Substitutions in a nanobody against an anti-sigma factor antagonist

The target is an anti-sigma factor antagonist from Chloroflexota: MEHTTRQSDQVTVVELSGEIDVSCAPQLKDLLLGLLDEGKNQLLVDLGNVSFMDSTALGIFANAFKRAQRAGGDIKFANPREELRRVFSITQTDKIFSIFDSVDEGLSSFQ

The starting nanobody, numbered sequentially like the target, is: EVQLVESGGGVVQPGGSLRLSCVASRITISNNAMAWYRQTPGNQRDWLATIITEDFKFYADSVKGRFTVSRDNAKNTVYLQMNSLRPEDTALYYCRDYRYDYWGQGTLVTVSS

Predicted starting complex, target first:
Amino acid sequence: MEHTTRQSDQVTVVELSGEIDVSCAPQLKDLLLGLLDEGKNQLLVDLGNVSFMDSTALGIFANAFKRAQRAGGDIKFANPREELRRVFSITQTDKIFSIFDSVDEGLSSFQ
Amino acid sequence: EVQLVESGGGVVQPGGSLRLSCVASRITISNNAMAWYRQTPGNQRDWLATIITEDFKFYADSVKGRFTVSRDNAKNTVYLQMNSLRPEDTALYYCRDYRYDYWGQGTLVTVSS
């Protein structure tokens, strides 16, 4: 798993690429919790270059999501490929997470 | 073979309670997203509850406040505590593992006077 981050106003855009599975779980956890530790509690996760994601990644996102919300922020997702859309749909996590078709739409949702 | 085995179903009066268990074998479910569904004859399986972590659980509106999903990692088991049962809760109840997409065979709950 590779990642980059950039700031767009108060929103931190986290671009992930590759496969997100149990092997990268510590890396993903450290990335998200590190941003939250820095006070960056408005996160937009760009999934456009993610080819695979399993349910272990959902646990990491869920923990980070709860922490961001406790701090008055949010974690949102953008640009998922069809396979990742299916993961959110099957698990019903699309009822909890905000998922946008594009990064621009995701950024606009934070205002 | 991977198996999810539901148990704890039975006949109960309206207002009663039951606790369902789902024991997994040949897979470890401690980090998997798990869910409970139910099915009545002639209908699709309805989603009821998902547990991702002990601190991240969510429910269908029809059962919110009455049902609680939980997990015991040491026993490799997911539970569904069902309170304030109603006749419309009568169904075959299934657990589901989302990582490997396995289903159990189901356990029957009948709520009737």

Every structure and effect described here is a computed prediction rather than a measurement.

1. Binder R99, in CDR3, forms a salt bridge with target D54. Up, down or flat: what does R to V at position 99 do to binding? Result: Down, by prediction. The variant has no reliable placement on the target, plausibly because valine cannot pair with the aspartate's charge. The starting design remains the parent sequence, on which the next step builds.

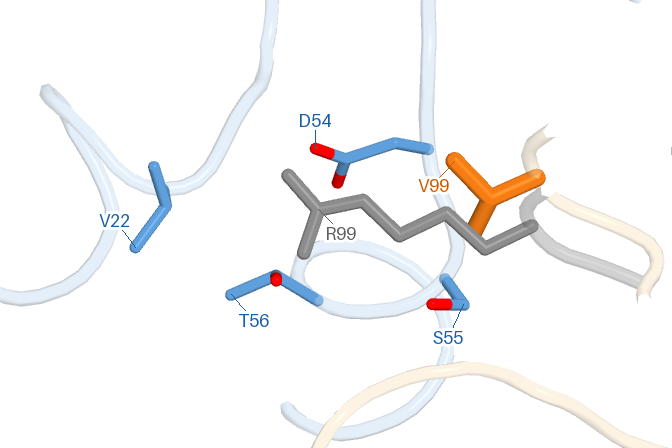
R to V at position 99, with the old side chain gray, the new one orange, and target V22, D54, S55 and T56 blue. The close-ups each come from a single predicted structure, whose polar contacts are dashed; some don't hold up in repeat predictions, and the text doesn't count them.

2. Binder N32, in CDR1, grazes target S55, while Y98, in CDR3, lies against target I90 and T91 and hydrogen-bonds to the I90 backbone. Should we worry about N to Q at position 32 with Y to F at position 98? Result: No, predicted binding is about the same, and neither is kept. Q32 still grazes S55, and F98 retains the packing without the hydrogen bond. New links may compensate: binder A33's backbone bonds to target S55, and binder D101 forms a salt bridge with target R86.

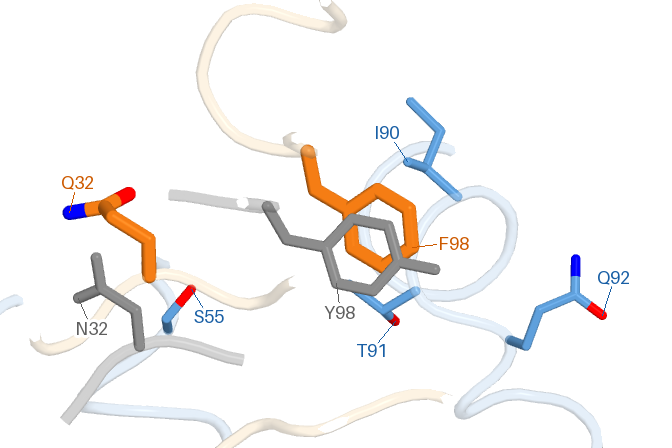
N to Q at position 32 and Y to F at position 98, with target S55, I90 and T91.

3. In the binder's CDR2, T53 brushes target G59 and N63, and D55 brushes target K66. Does T to Y at position 53 with D to Y at position 55 tighten the grip? Result: Seemingly not; the predicted grip loosens greatly, with no dependable bound structure. Two large rings may crowd this edge, though neither can be blamed individually.

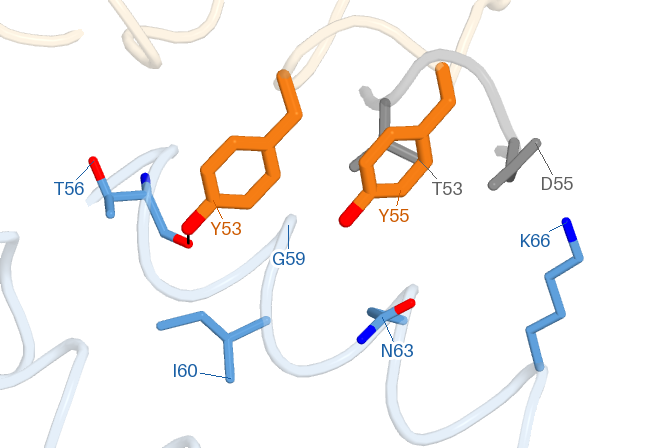
T to Y at position 53 and D to Y at position 55, with target G59, N63 and K66.

4. Binder F56, in CDR2, rests against target A62, F65, K66, I96 and F97. Does F to V at position 56 send binding up, down or nowhere? Result: Down, in the prediction, and the binder's placement becomes uncertain. With its present neighbors, valine probably covers too little of this largely hydrophobic patch.

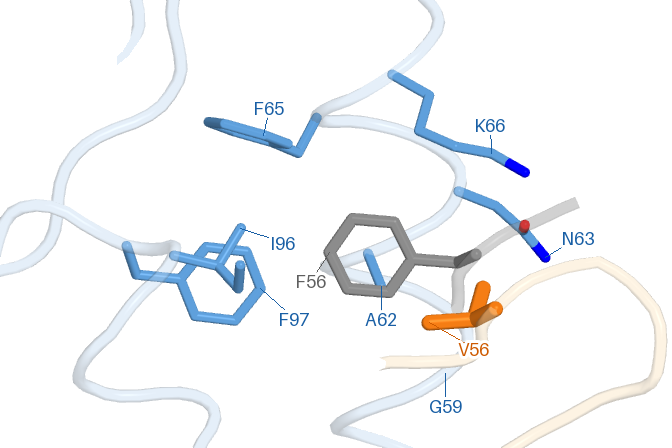
F to V at position 56, with target A62, F65, K66, I96 and F97.

5. Binder T50, in CDR2, hydrogen-bonds to the backbone of target T91. Might T to H at position 50 wreck binding? Result: Yes, binding is predicted to worsen sharply, and no convincing complex emerges. Histidine can form hydrogen bonds too, but its ring probably cannot fit where threonine's short side chain meets the backbone.

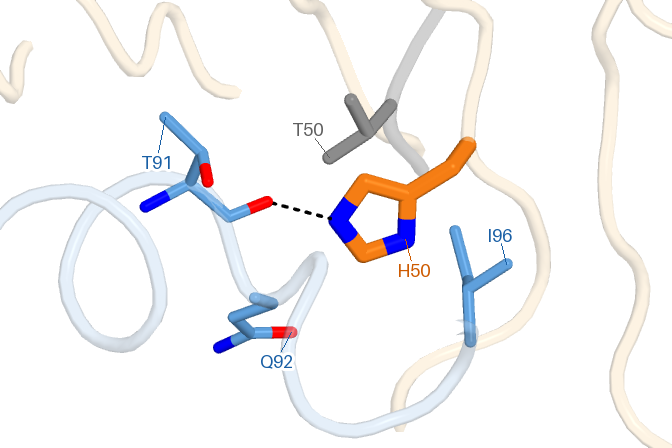
T to H at position 50, with target T91, Q92 and I96.

6. Binder N31, in CDR1, lightly touches target S55 and T56. Does N to L at position 31 give a firmer hold? Result: Seemingly yes; the predicted hold is much firmer, and this becomes the parent sequence. L31 only skims target V22 and T56. A nonpolar side chain may suit the valine, but such faint contacts hardly explain so large a gain.

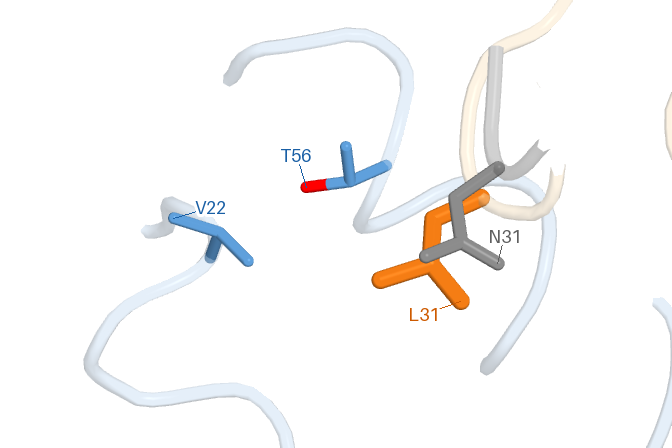
N to L at position 31, with target V22 and T56.

7. Binder K57, in CDR2, makes no consistent contact with the target. Up, down or flat for K to F at position 57? Result: Up, as computed, so F57 joins L31 in the parent sequence. The phenylalanine finds no lasting partner either, leaving the gain unexplained by contacts.

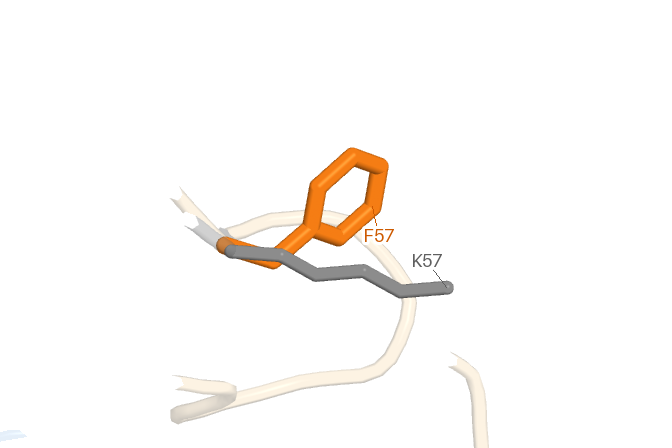
K to F at position 57, with no target residue near enough to draw.

8. Binder A33, in CDR1, just reaches target S55. Is A to Y at position 33 cause for concern? Result: Yes, predicted binding is far weaker, with no settled placement. There is probably too little room for a tyrosine beside the target helix that carries S55.

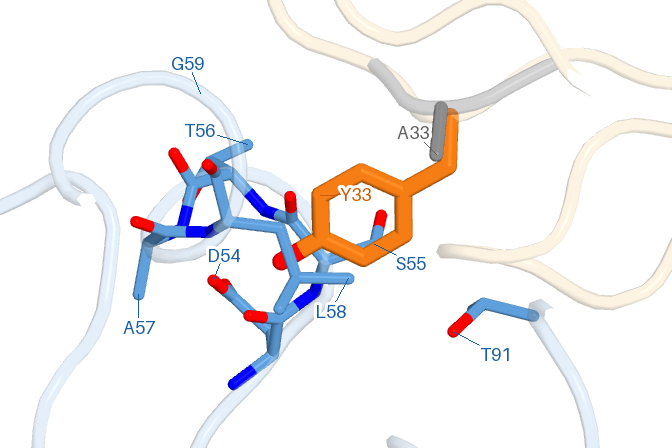
A to Y at position 33, laid onto the earlier design's pose, with target S55, L58, G59 and T91.

9. Binder F56 still covers target A62, F65, K66, I96 and F97. With L31 and F57 now present, does F to V at position 56 hold the target more tightly? Result: Seemingly not; the modelled grip loosens greatly, and the complex is again uncertain. As in step 4, removing the ring alone probably leaves the patch underfilled.

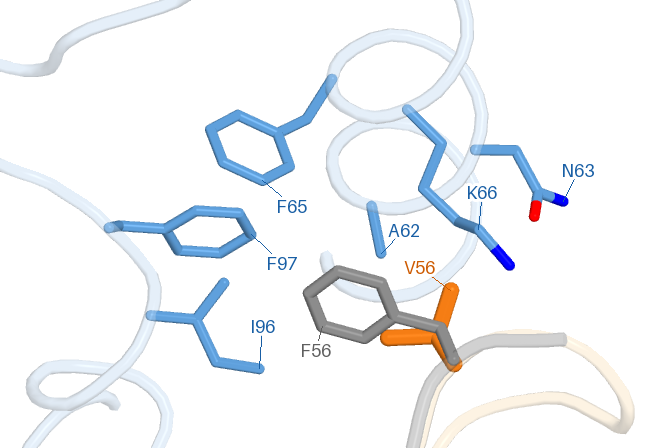
F to V at position 56, beside target A62, F65, K66, I96 and F97.

10. Binder I52, in CDR2, leans on target L58. Is binding up, down or flat after I to V at position 52? Result: Flat, by prediction, and the parent sequence keeps isoleucine. V52 still meets L58, suggesting that the extra carbon contributes little in this arrangement.

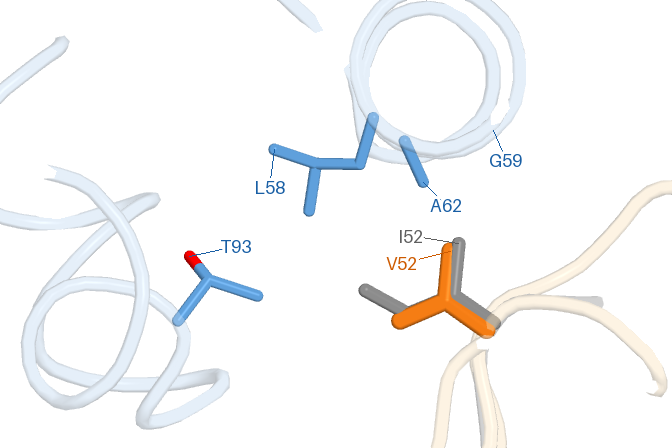
I to V at position 52, with target L58, G59, A62 and T93.

11. Binder F56 sits on its usual patch, and F58, also in CDR2, lies against target Q92, T93 and I96. Should we fear F to V at position 56 together with F to T at position 58? Result: No, the pair is predicted to enhance binding, and both enter the parent sequence. V56 contacts target A62, K66 and I96, T58 contacts target K95 and I96, and binder I52 newly reaches target A62, I96 and F97. Only T58 distinguishes this variant from step 9, so it rescues V56, although it is never tested alone. Removing both rings may let the loop settle closer, with I52 taking over part of the patch.

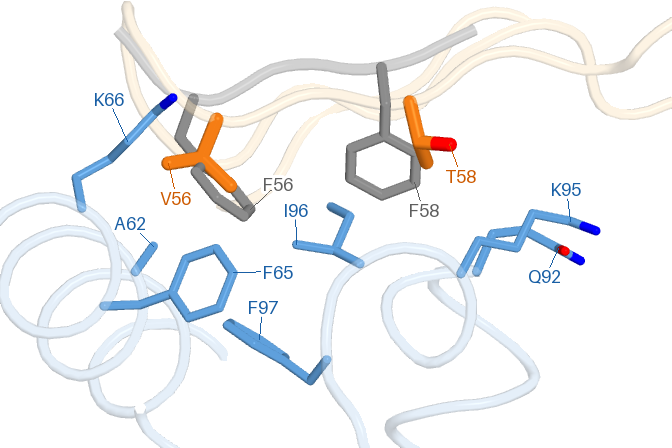
F to V at position 56 and F to T at position 58, with target A62, K66, Q92, K95, I96 and F97.

12. Binder R99 now rests against target V22, without its earlier salt bridge. Does R to V at position 99 strengthen the grip here? Result: Seemingly not; the predicted grip stays similar, and R99 remains. V99 meets target S55 and T56, and binder Y98's backbone gains a hydrogen bond to S55. Unlike in step 1, there is no charge pair to lose, which may explain the tolerance.

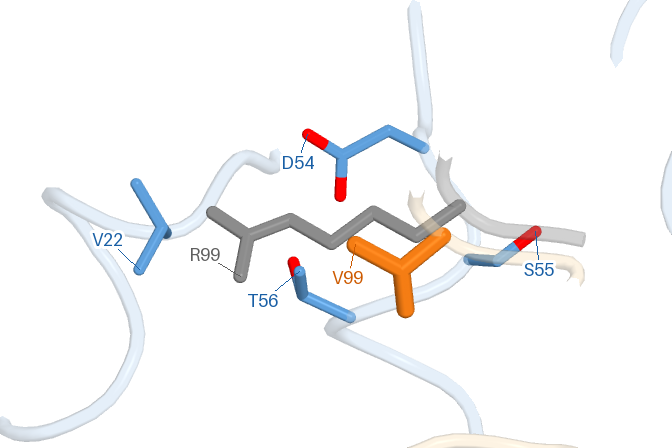
R to V at position 99, beside target V22, D54, S55 and T56.

13. Binder R96, in CDR3, makes glancing contact with target I90. Up, down or flat for R to S at position 96? Result: Down, steeply, in the prediction. S96 has no regular target partner. Binder Y98 and Y100 gain contacts with target S55 and I90 respectively, but binder I52 loses target A62, I96 and F97. The arginine may help orient the whole binding face.

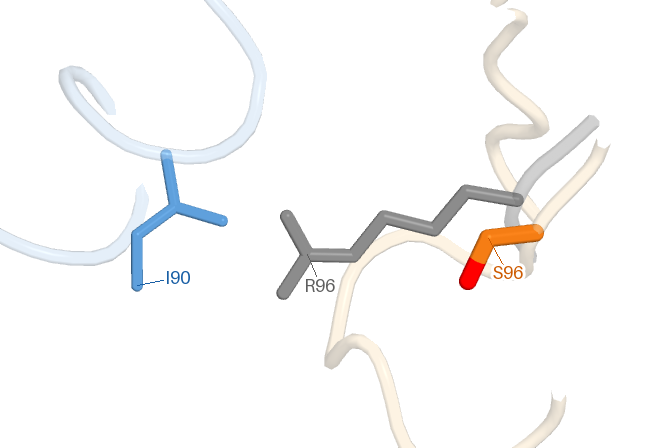
R to S at position 96, with target I90.

14. Binder I52 now nestles among target L58, A62, T93, I96 and F97, while binder F57 grazes I96. Could I to P at position 52 with F to L at position 57 ruin binding? Result: Yes, binding is expected to suffer badly, and no trustworthy placement appears. Proline may distort CDR2 and give up its hydrophobic packing, though the leucine's share is unknown.

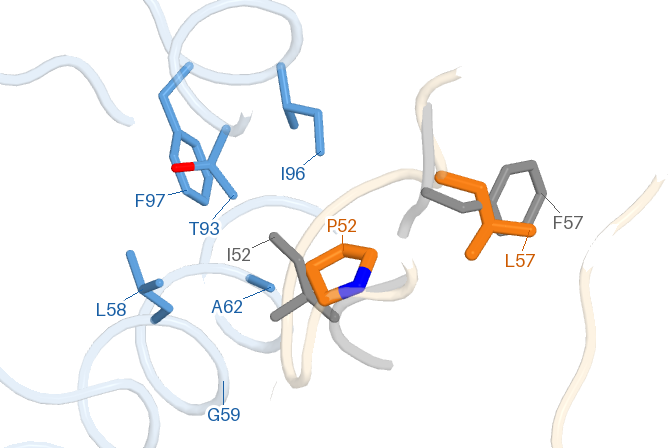
I to P at position 52 and F to L at position 57, laid onto the earlier design's pose, with target L58, A62, T93, I96 and F97.

15. Binder N32 brushes target S55, and binder T50 bonds to the target T91 backbone. Does N to S at position 32 with T to I at position 50 tighten the hold? Result: Seemingly not; the computed hold is far looser. S32 still brushes S55, I50 touches T91 without the hydrogen bond, and binder I52 loses target I96 and F97. The missing hydroxyl at position 50 is a plausible cause, but this pair does not isolate it.

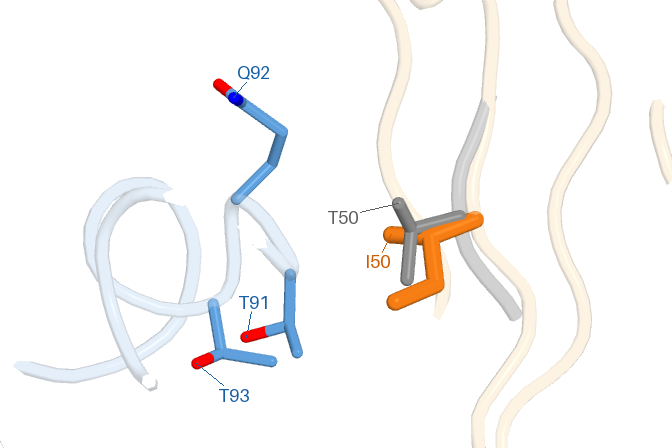
T to I at position 50, with target T91, Q92 and T93.

16. Binder L31 now skims target S55 and T56. Does L to N at position 31, reversing step 6, move binding up, down or neither? Result: Flat, as modelled, and L31 stays. N31 lightly touches target G59 and N63 instead. Leucine's earlier advantage seems to depend on the surrounding sequence, for reasons the contacts do not reveal.

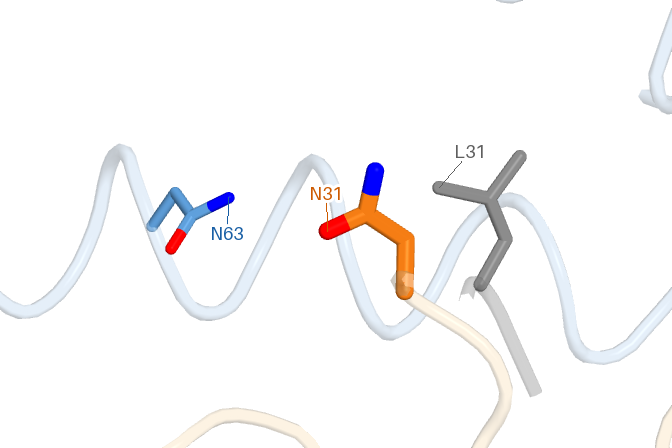
L to N at position 31, with target N63.

17. Binder Y98 lies against target I90 and T91 and bonds to the I90 backbone. Should Y to E at position 98 worry us? Result: Yes, predicted binding falls a long way, with no well-defined complex. Since phenylalanine is tolerated within the pair in step 2, the likely trouble is replacing a ring with a charge beside the nonpolar I90.

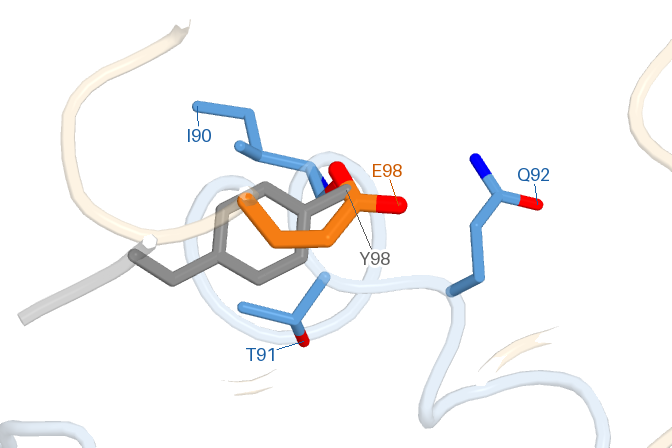
Y to E at position 98, with target I90, T91 and Q92.

18. Binder A33 grazes target S55 and L58, and binder T50 bonds to the target T91 backbone. Does A to V at position 33 with T to S at position 50 improve the grip? Result: Seemingly not; the predicted grip weakens greatly. V33 presses against target S55, L58 and T91, and S50 keeps the hydrogen bond. However, binder I52 loses target A62 and F97, and binder V56 loses target I96. Valine may prop CDR2 away, or threonine's methyl group may matter; keeping the bond is apparently not enough.

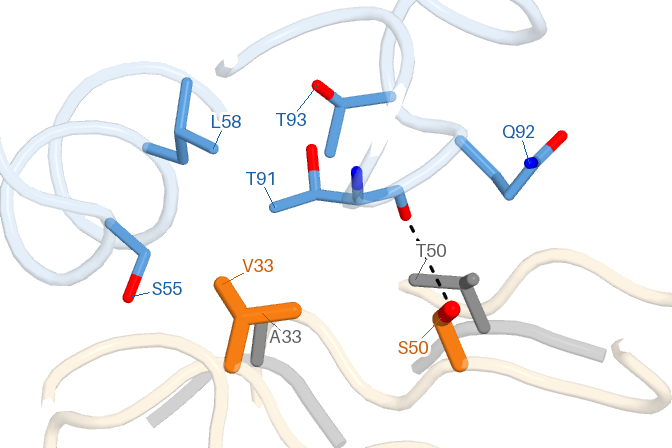
A to V at position 33 and T to S at position 50, with target S55, L58 and T91.

The best design comes from step 11 and is predicted to bind far better than the start. It carries N to L at position 31, F to V at position 56, K to F at position 57 and F to T at position 58.

Its sequence is: EVQLVESGGGVVQPGGSLRLSCVASRITISLNAMAWYRQTPGNQRDWLATIITEDVFTYADSVKGRFTVSRDNAKNTVYLQMNSLRPEDTALYYCRDYRYDYWGQGTLVTVSS

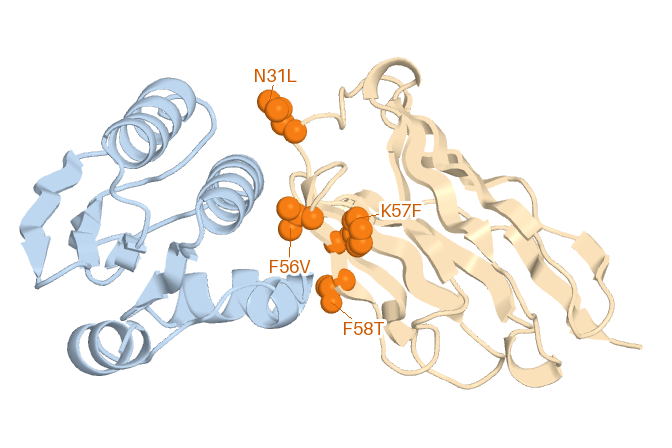
The whole final complex, with the target pale blue, the binder pale orange, and side chains that differ from the start as orange spheres.

What, then, does this target want? The predictions favor a CDR2 that covers the largely hydrophobic surface formed by target L58, A62, T93, I96 and F97. In the confidently modelled final complex, binder I52 spans that surface, flanked by the compact V56 and T58. Valine at position 56 is favored only alongside T58; beside F58, the ring at 56 does better. Around the edge, binder W47 meets target Q92 and K95, while binder D55 rests on target K66 and forms a salt bridge with target R70.

The predictions also favor threonine at binder position 50, bonded to the target T91 backbone, an aromatic ring at 98 against target I90 and T91, a small alanine at 33, and arginine at 96 despite its faint contact. Binder L31 and F57 each help when introduced, without a clear contact to explain why. In the final design, position 31 also accepts asparagine and position 99 accepts valine.

The single substitutions that the predictions advise against are tyrosine at 33, histidine at 50, serine at 96 and glutamate at 98. The disfavored pairs are tyrosines at 53 and 55, proline at 52 with leucine at 57, and both combinations that replace T50. Above all, they favor keeping binder I52 seated on the target's hydrophobic patch, a fit that substitutions even in other loops can disturb.